# Substitutions in an antibody Fv modeled against an HPt domain-containing protein

The target was an HPt domain-containing protein from Bacteroidota.

Target sequence: MSLIDLTFLQGFTKGDNAKMKKYISMFLDIAPKSITDMEAMNQEKRYDELKVVAHSLKPQVSYMGIKHLETNIKEIELFAGSKTNTEQLAEKIAYFKTECTKACEELSSAASKL

Starting Fv, numbered sequentially along each chain: VH: EVQLVESGGGLVQPGKSLKLSCEASGFTFSSYNMHWVRQAPGRGLESVAYIYAMSAQTKYADAVKGRFTVSRDNAKNLLFLQMNILKSEDTAMYYCARNLYAFDYWGQGTMVTVSS VL: DIQMTQSPSSLPASLGDRVTINCQASQDVDFFLNWYQQKPGKAPKLLIYYADNLADGVPSRFSGSGSGRDSSFTISSLESEDIGSYYCQQNFGIPATFGPGTKLEIK

Predicted starting complex, target first:
Amino acid sequence: MSLIDLTFLQGFTKGDNAKMKKYISMFLDIAPKSITDMEAMNQEKRYDELKVVAHSLKPQVSYMGIKHLETNIKEIELFAGSKTNTEQLAEKIAYFKTECTKACEELSSAASKL
Amino acid sequence: EVQLVESGGGLVQPGKSLKLSCEASGFTFSSYNMHWVRQAPGRGLESVAYIYAMSAQTKYADAVKGRFTVSRDNAKNLLFLQMNILKSEDTAMYYCARNLYAFDYWGQGTMVTVSS
Amino acid sequence: DIQMTQSPSSLPASLGDRVTINCQASQDVDFFLNWYQQKPGKAPKLLIYYADNLADGVPSRFSGSGSGRDSSFTISSLESEDIGSYYCQQNFGIPATFGPGTKLEIK
């Protein structure tokens, strides 16, 4: 059972493994910082900034095929942007952190086999 | 403010060992890939050891593979380079650098001289 | 590994000159190419990332261009503080590798 699906990325890069490795590598580099930023922004109630980070993560999660995080990140963006249900954000960000970390381990493994 | 401070350099004899440290502050250390980049006197830049943030995977330049070990302690914001079986060609300024899109912050370096 | 070359290796120039440094990669690196300045006795400093983006706090007289295998770095009007060495670096492949450097000197 895989947490990732590289079908989109394979189509986007036309099967170019070097480019696939690079785009996976970019996500692996960005994800830890984005998670840390979302945690800090939520704790400091900087919701407009949190919305921007979540918004930028939406297509990245989709490109890596991490389907179970698509709704999660969409909700983080929505709640931050509307400033509603903000008491739920810590839990949603923690879920993103846990599941994104697992997905990144699979992405790293998949990239090493290209 | 982002700061990277290297330490542990010095004069050592060939065949001996030395451990470098880099203390990071002003940013979330655990979120960044970290590199050791060296520069021999009058020469160019060479990235010699890398440690990734997410996977903790390490990579090494061929010239140091099997002799150098990079590691990190995220709780203490420390990056390390264990250098074993030092050779005269390892003489260089050793920089600690963080990486996201590029090497956007560098320490000032610590000098390692390997001489008999 | 992806090898990087630079030309020229040494570049004497006068204040106010437009100077250009070229960089070539051994394979297509797309736009994943960066430029660094190293002043004598100092650590390197990032100037340009992703071929043509100015790093924070870098004066607008610096610019970069190119993609694929060929890129260039330009100082539109040389100032005395620009003396030092300039390095290109590819961040497409692993390991990241640097060009051999270009030493910029005032005539």

All structures and binding outcomes were computed predictions, and none was measured experimentally.

## 1. Heavy-chain positions 54 and 99

Leucine in place of heavy-chain Met54, with arginine in place of heavy-chain Asn99, was predicted to weaken binding. Met54 had rested against target Ala31, Pro32 and Cys104, whereas Asn99 had lacked a stable partner. The candidate could not be placed reliably, so its contacts offered no explanation. The starting Fv remained the reference, the best design so far.

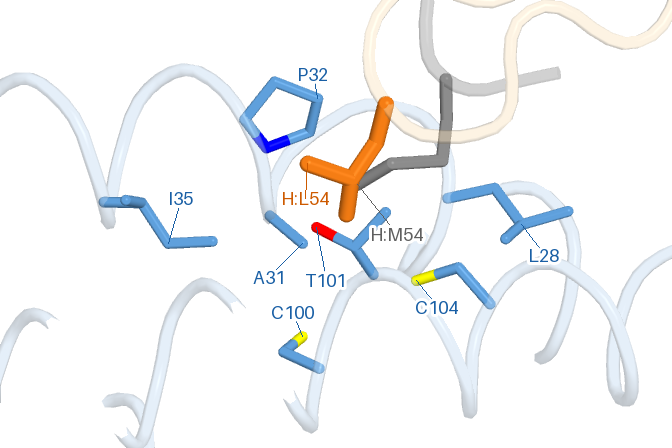
Leucine (orange) in place of heavy-chain Met54 (gray), with target residues including Ala31, Pro32 and Cys104 (blue). These views use one predicted model apiece and draw its polar contacts as dashes; a bond that most other predictions lack is treated as absent in the text.

## 2. Heavy-chain position 101 and light-chain position 91

Introduced into the reference, asparagine in place of heavy-chain Tyr101 and aspartate in place of light-chain Asn91 produced a predicted gain in binding. Asp91 kept the backbone hydrogen bond to target Lys22 and added a salt bridge to it. This charge pairing plausibly outweighed two losses: Asn101 only grazed target Ile30, where tyrosine had packed, and heavy-chain Ser31 lost its hydrogen bond to the target Pro32 backbone. Both substitutions were carried forward.

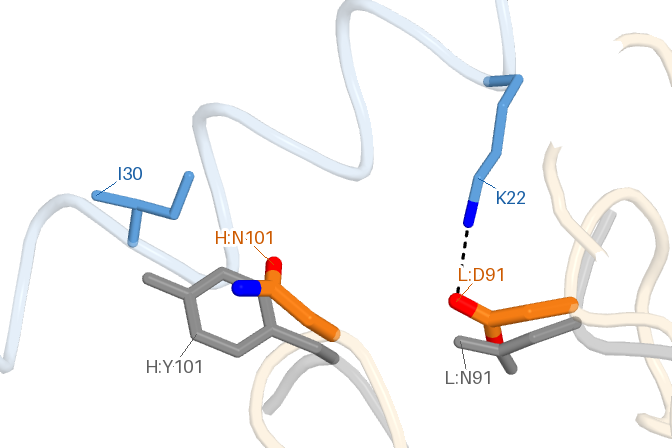
Aspartate in place of light-chain Asn91 and asparagine in place of heavy-chain Tyr101, with target Lys22 and Ile30.

## 3. Heavy-chain positions 32 and 52 and light-chain position 30

The computed verdict on arginines in place of heavy-chain Tyr32 and Tyr52, with tyrosine in place of light-chain Asp30, was greatly reduced binding. Tyr32 had packed against target Lys33, Asp30 had hydrogen-bonded to target Tyr23, and Tyr52 had made no consistent contact. Arginine beside target Lys33 may have been repelled, but no dependable complex emerged to show this. The reference was retained.

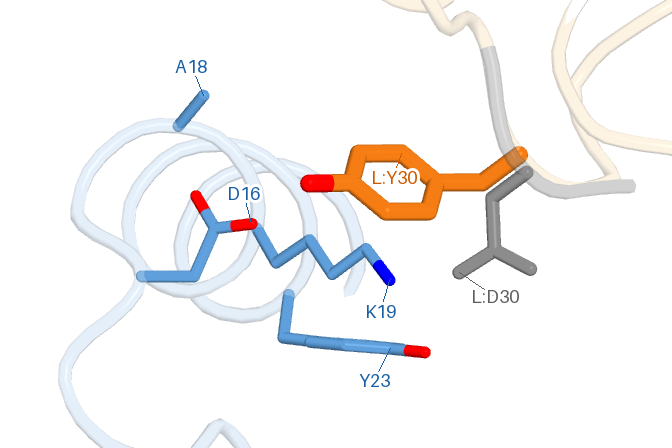
Tyrosine in place of light-chain Asp30, superimposed on the reference pose, with target Lys19 and Tyr23.

## 4. Heavy-chain position 31 and light-chain positions 28 and 92

The candidate with alanine in place of heavy-chain Ser31 and leucines in place of light-chain Asp28 and Phe92 was a much weaker predicted binder than the reference. It gave up a hydroxyl bonded to target Thr36, a carboxylate paired with target Lys19, and a ring lying against target Ala18, Lys19 and Lys22. Its binding mode was uncertain, and it was discarded.

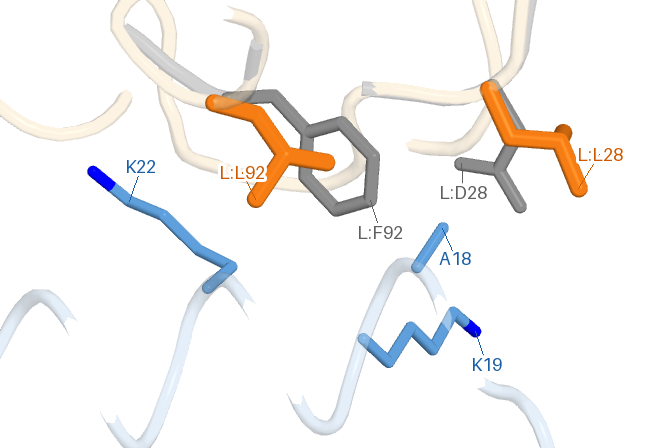
Leucines in place of light-chain Phe92 and Asp28, overlaid on the reference pose, with target Ala18, Lys19 and Lys22.

## 5. Heavy-chain position 32 and light-chain positions 28 and 92

With valine in place of heavy-chain Tyr32, glutamate in place of light-chain Asp28 and methionine in place of light-chain Phe92, the Fv was expected to grip the target far worse. Glutamate preserved the charge that had paired with target Lys19, but the rings against target Lys33, Lys19 and Lys22 were gone. Aromatic faces suit lysine's long side chain, so their loss may have mattered, although the new geometry was unresolved. The reference stood.

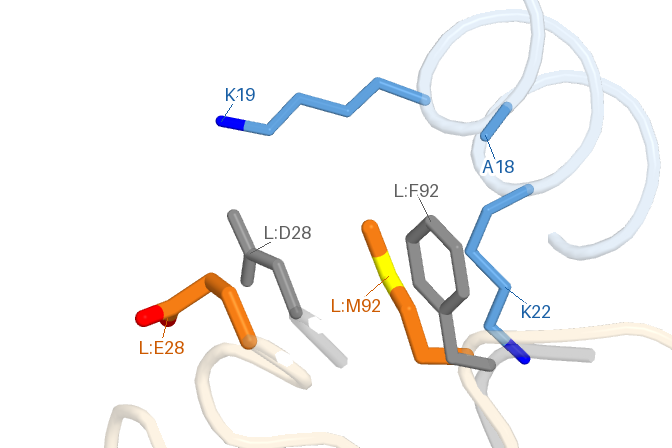
Methionine in place of light-chain Phe92 and glutamate in place of light-chain Asp28, with target Ala18, Lys19 and Lys22.

## 6. Heavy-chain positions 31, 54 and 99

In the heavy chain, glycine in place of Ser31, leucine in place of Met54 and arginine in place of Asn99 greatly improved predicted binding. Gly31 traded serine's packing and its bond to target Thr36 for a backbone-to-backbone hydrogen bond with target Lys33. Leu54 stayed against target Ala31 and Pro32, exchanging target Thr101 and Cys104 for Ile35. Previously unengaged, position 99 formed a salt bridge with target Asp29, despite the like charge of target Lys22 nearby.

Heavy-chain Asn33 and Tyr52 also engaged target Leu28, and heavy-chain Ser55 met target Glu105, while light-chain Asp30 lost its bond to target Tyr23. Leu54 and Arg99 had fared poorly in candidate 1, suggesting a dependence on Gly31, the substitutions from candidate 2, or both. This candidate became the reference.

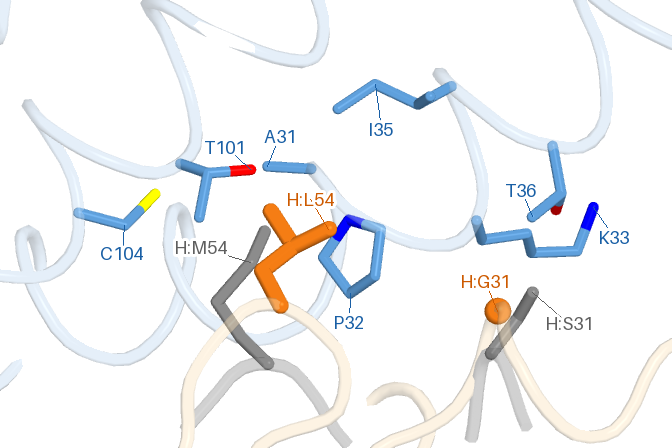
Leucine in place of heavy-chain Met54 and glycine in place of heavy-chain Ser31, with target Pro32, Lys33 and Ile35.

## 7. Heavy-chain positions 54 and 57 and light-chain position 91

Introduced together, methionine in place of heavy-chain Leu54, serine in place of heavy-chain Gln57 and asparagine in place of light-chain Asp91 produced a large loss in predicted binding. No reliable arrangement was found. Asparagine removed the charge paired with target Lys22, and serine may have been too short to preserve glutamine's hydrogen bonds to target Ser108 and the Glu105 backbone. Methionine's contribution could not be separated, and none was kept.

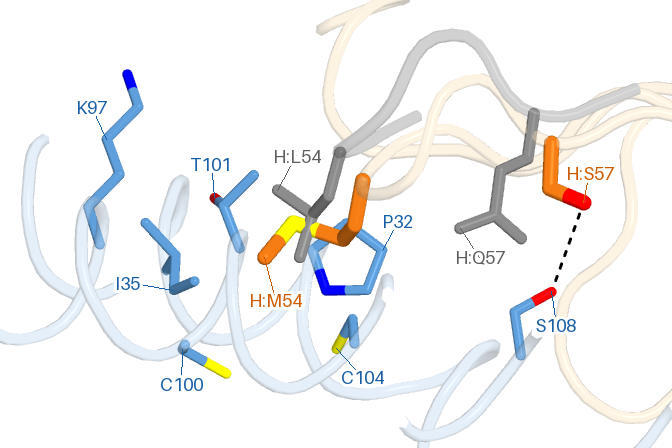
Methionine in place of heavy-chain Leu54 and serine in place of heavy-chain Gln57, with target Pro32, Cys104 and Ser108.

## 8. Heavy-chain position 56 and light-chain positions 29 and 50

The modeled verdict on serine in place of heavy-chain Ala56, isoleucine in place of light-chain Val29 and serine in place of light-chain Tyr50 was improved binding. Where alanine had lacked a partner, Ser56 hydrogen-bonded to target Glu105 through both backbone and side chain. Neighboring heavy-chain Ser55 gained bonds to target Glu105 and Ser108, heavy-chain Gln57 lost its bond to the latter, and heavy-chain Leu54 exchanged target Ile35 for Cys104. Neither new light-chain residue contacted the target consistently, making the serine network the likeliest explanation. All three substitutions entered the reference.

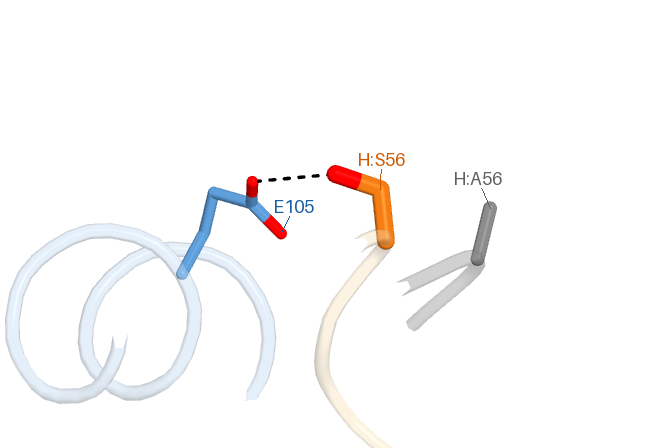
Serine in place of heavy-chain Ala56, with target Glu105.

## 9. Heavy-chain positions 31 and 100

Set against the reference, the candidate with valine in place of heavy-chain Gly31 and glutamine in place of heavy-chain Leu100 was a far weaker predicted binder. Both original residues had engaged target Lys33, glycine through its backbone and leucine by packing. Branched valine may have obstructed that approach, and polar glutamine may have packed less well, but the candidate's placement was uncertain. It was set aside.

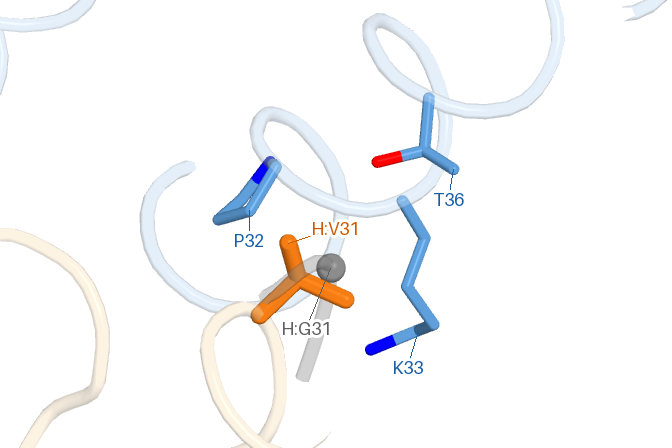
Valine in place of heavy-chain Gly31, with target Pro32, Lys33 and Thr36.

## 10. Heavy-chain positions 30 and 52 and light-chain position 32

With valine in place of heavy-chain Ser30, histidine in place of heavy-chain Tyr52 and tyrosine in place of light-chain Phe32, the Fv was predicted to hold the target much less well. Contacts at positions 30 and 32 were unchanged, and His52 added a hydrogen bond to the target Leu28 backbone and packing against target Pro32 and Cys104. However, the Fv shifted: heavy-chain Leu54 left target Cys104, and heavy-chain Ser55 lost both hydrogen bonds. These losses apparently outweighed the local gains, and the reference was kept.

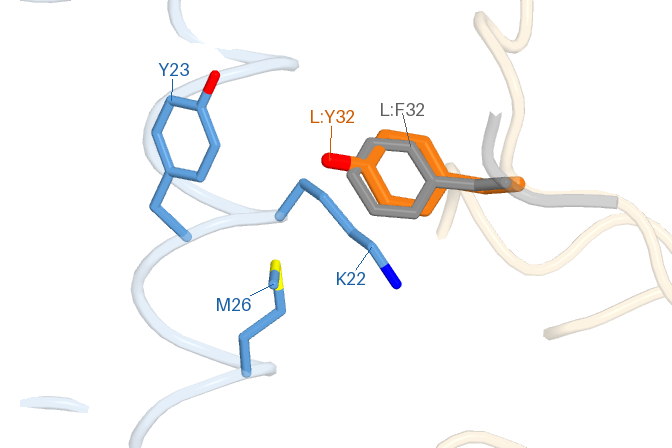
Tyrosine in place of light-chain Phe32, with target Lys22, Tyr23 and Met26.

## 11. Heavy-chain positions 30, 32 and 56

In the heavy chain, glycine in place of Ser30, phenylalanine in place of Tyr32 and arginine in place of Ser56 weakened predicted binding. Gly30 still skimmed target Pro32 and Thr36, and Phe32 still lay against target Lys33. Arg56 found no stable partner, however, and the hydrogen bonds from heavy-chain positions 55 and 56 disappeared. New packing nearby seemingly failed to compensate, so the reference stood.

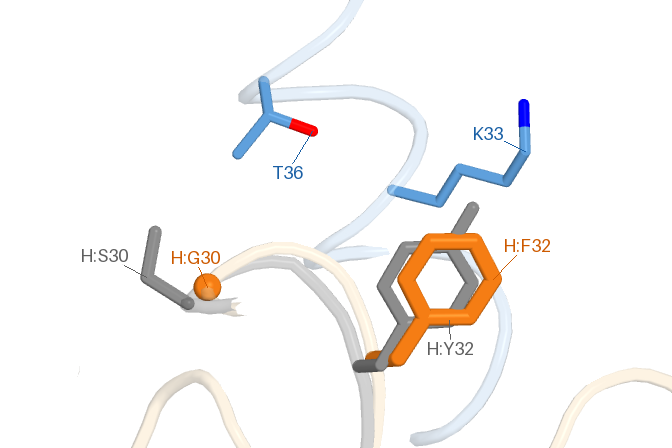
Phenylalanine in place of heavy-chain Tyr32 and glycine in place of heavy-chain Ser30, with target Lys33 and Thr36.

## 12. Heavy-chain positions 55 and 57 and light-chain position 91

Introduced into the reference, aspartate in place of heavy-chain Ser55, lysine in place of heavy-chain Gln57 and asparagine in place of light-chain Asp91 produced a large computed loss in binding. Asp55 lost serine's bonds to target Glu105 and Ser108, perhaps repelled by the glutamate. Lys57 only brushed target Ser108, and Asn91 kept the backbone bond to target Lys22 without the salt bridge. Heavy-chain Asn33 and Leu54 also lost contacts. The candidate was dropped.

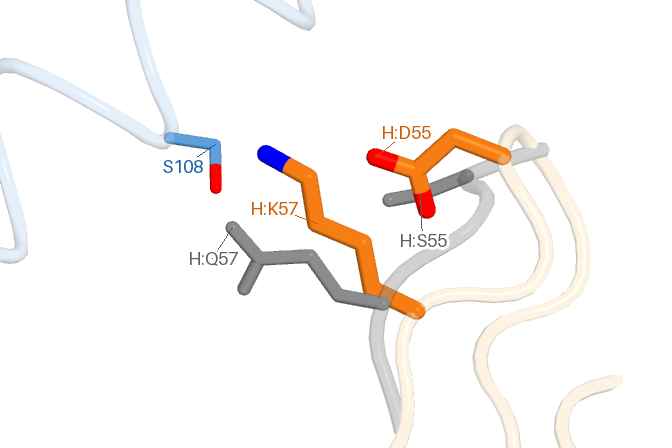
Lysine in place of heavy-chain Gln57 and aspartate in place of heavy-chain Ser55, with target Ser108 and the reference overlaid on the new pose.

## 13. Heavy-chain positions 31 and 56

The predicted verdict on aspartate in place of heavy-chain Gly31 and glycine in place of heavy-chain Ser56 was sharply reduced binding. One added a side chain where the backbone had met target Lys33, and the other removed a hydroxyl bonded to target Glu105. Either could have contributed, and the complex was poorly defined. Neither was retained.

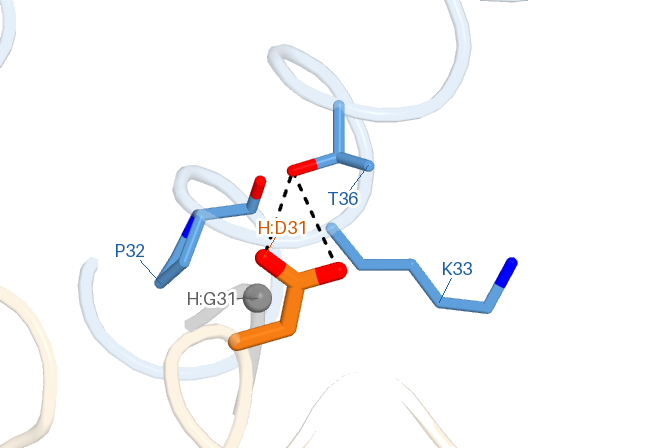
Aspartate in place of heavy-chain Gly31, with target Pro32, Lys33 and Thr36.

## 14. Heavy-chain positions 31 and 54 and light-chain position 32

The candidate with asparagine in place of heavy-chain Gly31, glycine in place of heavy-chain Leu54 and glutamine in place of light-chain Phe32 was modeled as a far weaker binder. Besides enlarging position 31, it removed the leucine covering target Ala31, Pro32, Thr101 and Cys104 and the ring against target Lys22 and Met26. Lost hydrophobic packing was a plausible cause, although no trustworthy pose was obtained. The reference was unchanged.

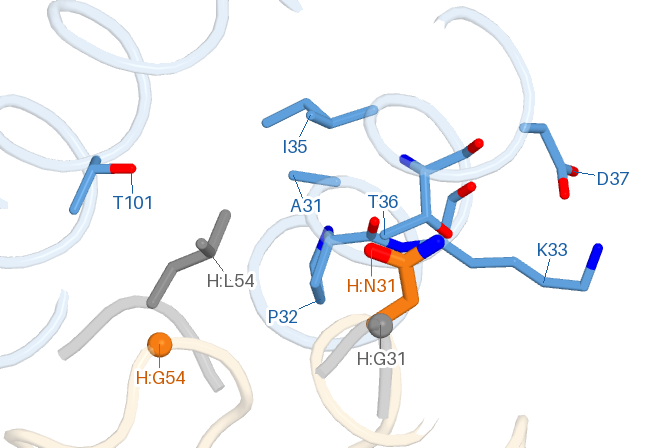
Glycine in place of heavy-chain Leu54 and asparagine in place of heavy-chain Gly31, overlaid on the reference pose, with target Pro32, Lys33 and Thr101.

## 15. Heavy-chain positions 31, 54 and 99

With aspartate in place of Gly31, proline in place of Leu54 and glycine in place of Arg99, all in the heavy chain, the Fv was expected to grip the target far worse. Its orientation was unresolved. Glycine could not sustain the salt bridge to target Asp29, proline may have distorted its loop, and aspartate may have crowded the backbone contact with target Lys33. None was adopted.

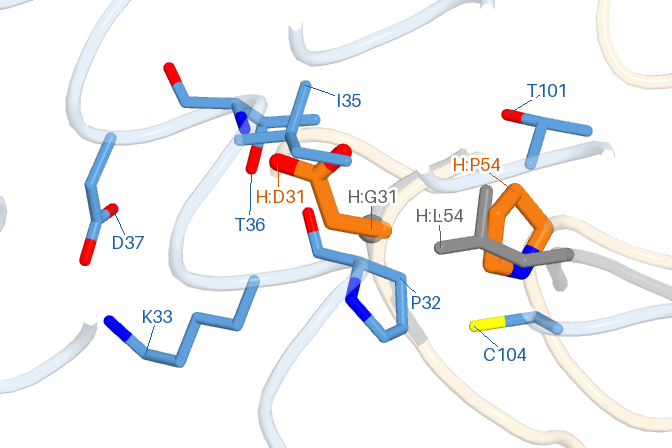
Proline in place of heavy-chain Leu54 and aspartate in place of heavy-chain Gly31, superimposed on the reference pose, with target Pro32, Lys33 and Cys104.

## Final design and predicted preferences

Candidate 8 was the best overall, with a confidently modeled interface and far better predicted binding than the starting Fv.

Final sequence: VH: EVQLVESGGGLVQPGKSLKLSCEASGFTFSGYNMHWVRQAPGRGLESVAYIYALSSQTKYADAVKGRFTVSRDNAKNLLFLQMNILKSEDTAMYYCARRLNAFDYWGQGTMVTVSS VL: DIQMTQSPSSLPASLGDRVTINCQASQDIDFFLNWYQQKPGKAPKLLIYSADNLADGVPSRFSGSGSGRDSSFTISSLESEDIGSYYCQQDFGIPATFGPGTKLEIK

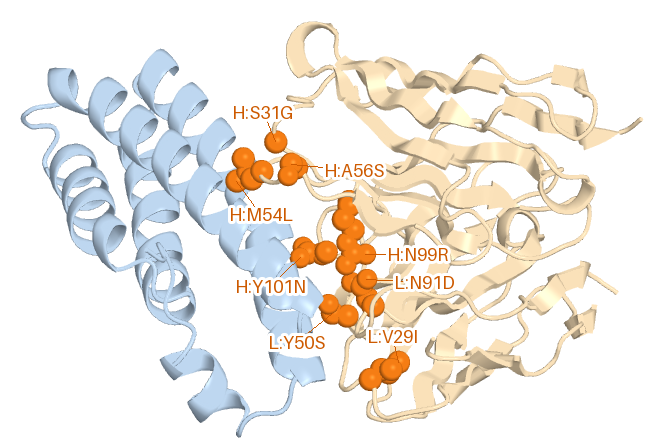
The final complex, with the target pale blue, the Fv pale orange and side chains differing from the start as orange spheres.

The predictions favored complementary charges, with light-chain Asp91 facing target Lys22 and heavy-chain Arg99 facing target Asp29, which heavy-chain Asn33 also bonded. They favored glycine at heavy-chain position 31 against the target Lys33 backbone, and small hydrogen-bond donors at heavy-chain positions 55 and 56 beside target Glu105. Aromatic and aliphatic side chains supplied the packing: heavy-chain Tyr52 on target Leu28, heavy-chain Leu54 around target Pro32 and Cys104, heavy-chain Tyr32 and Leu100 on target Lys33, and light-chain Phe32 and Phe92 around target Lys22.

The predictions disfavored candidates that enlarged heavy-chain Gly31, put charges in place of the paired serines, neutralized either salt bridge or stripped away the aromatic packing. Because substitutions were always combined, each single-position preference remained an inference.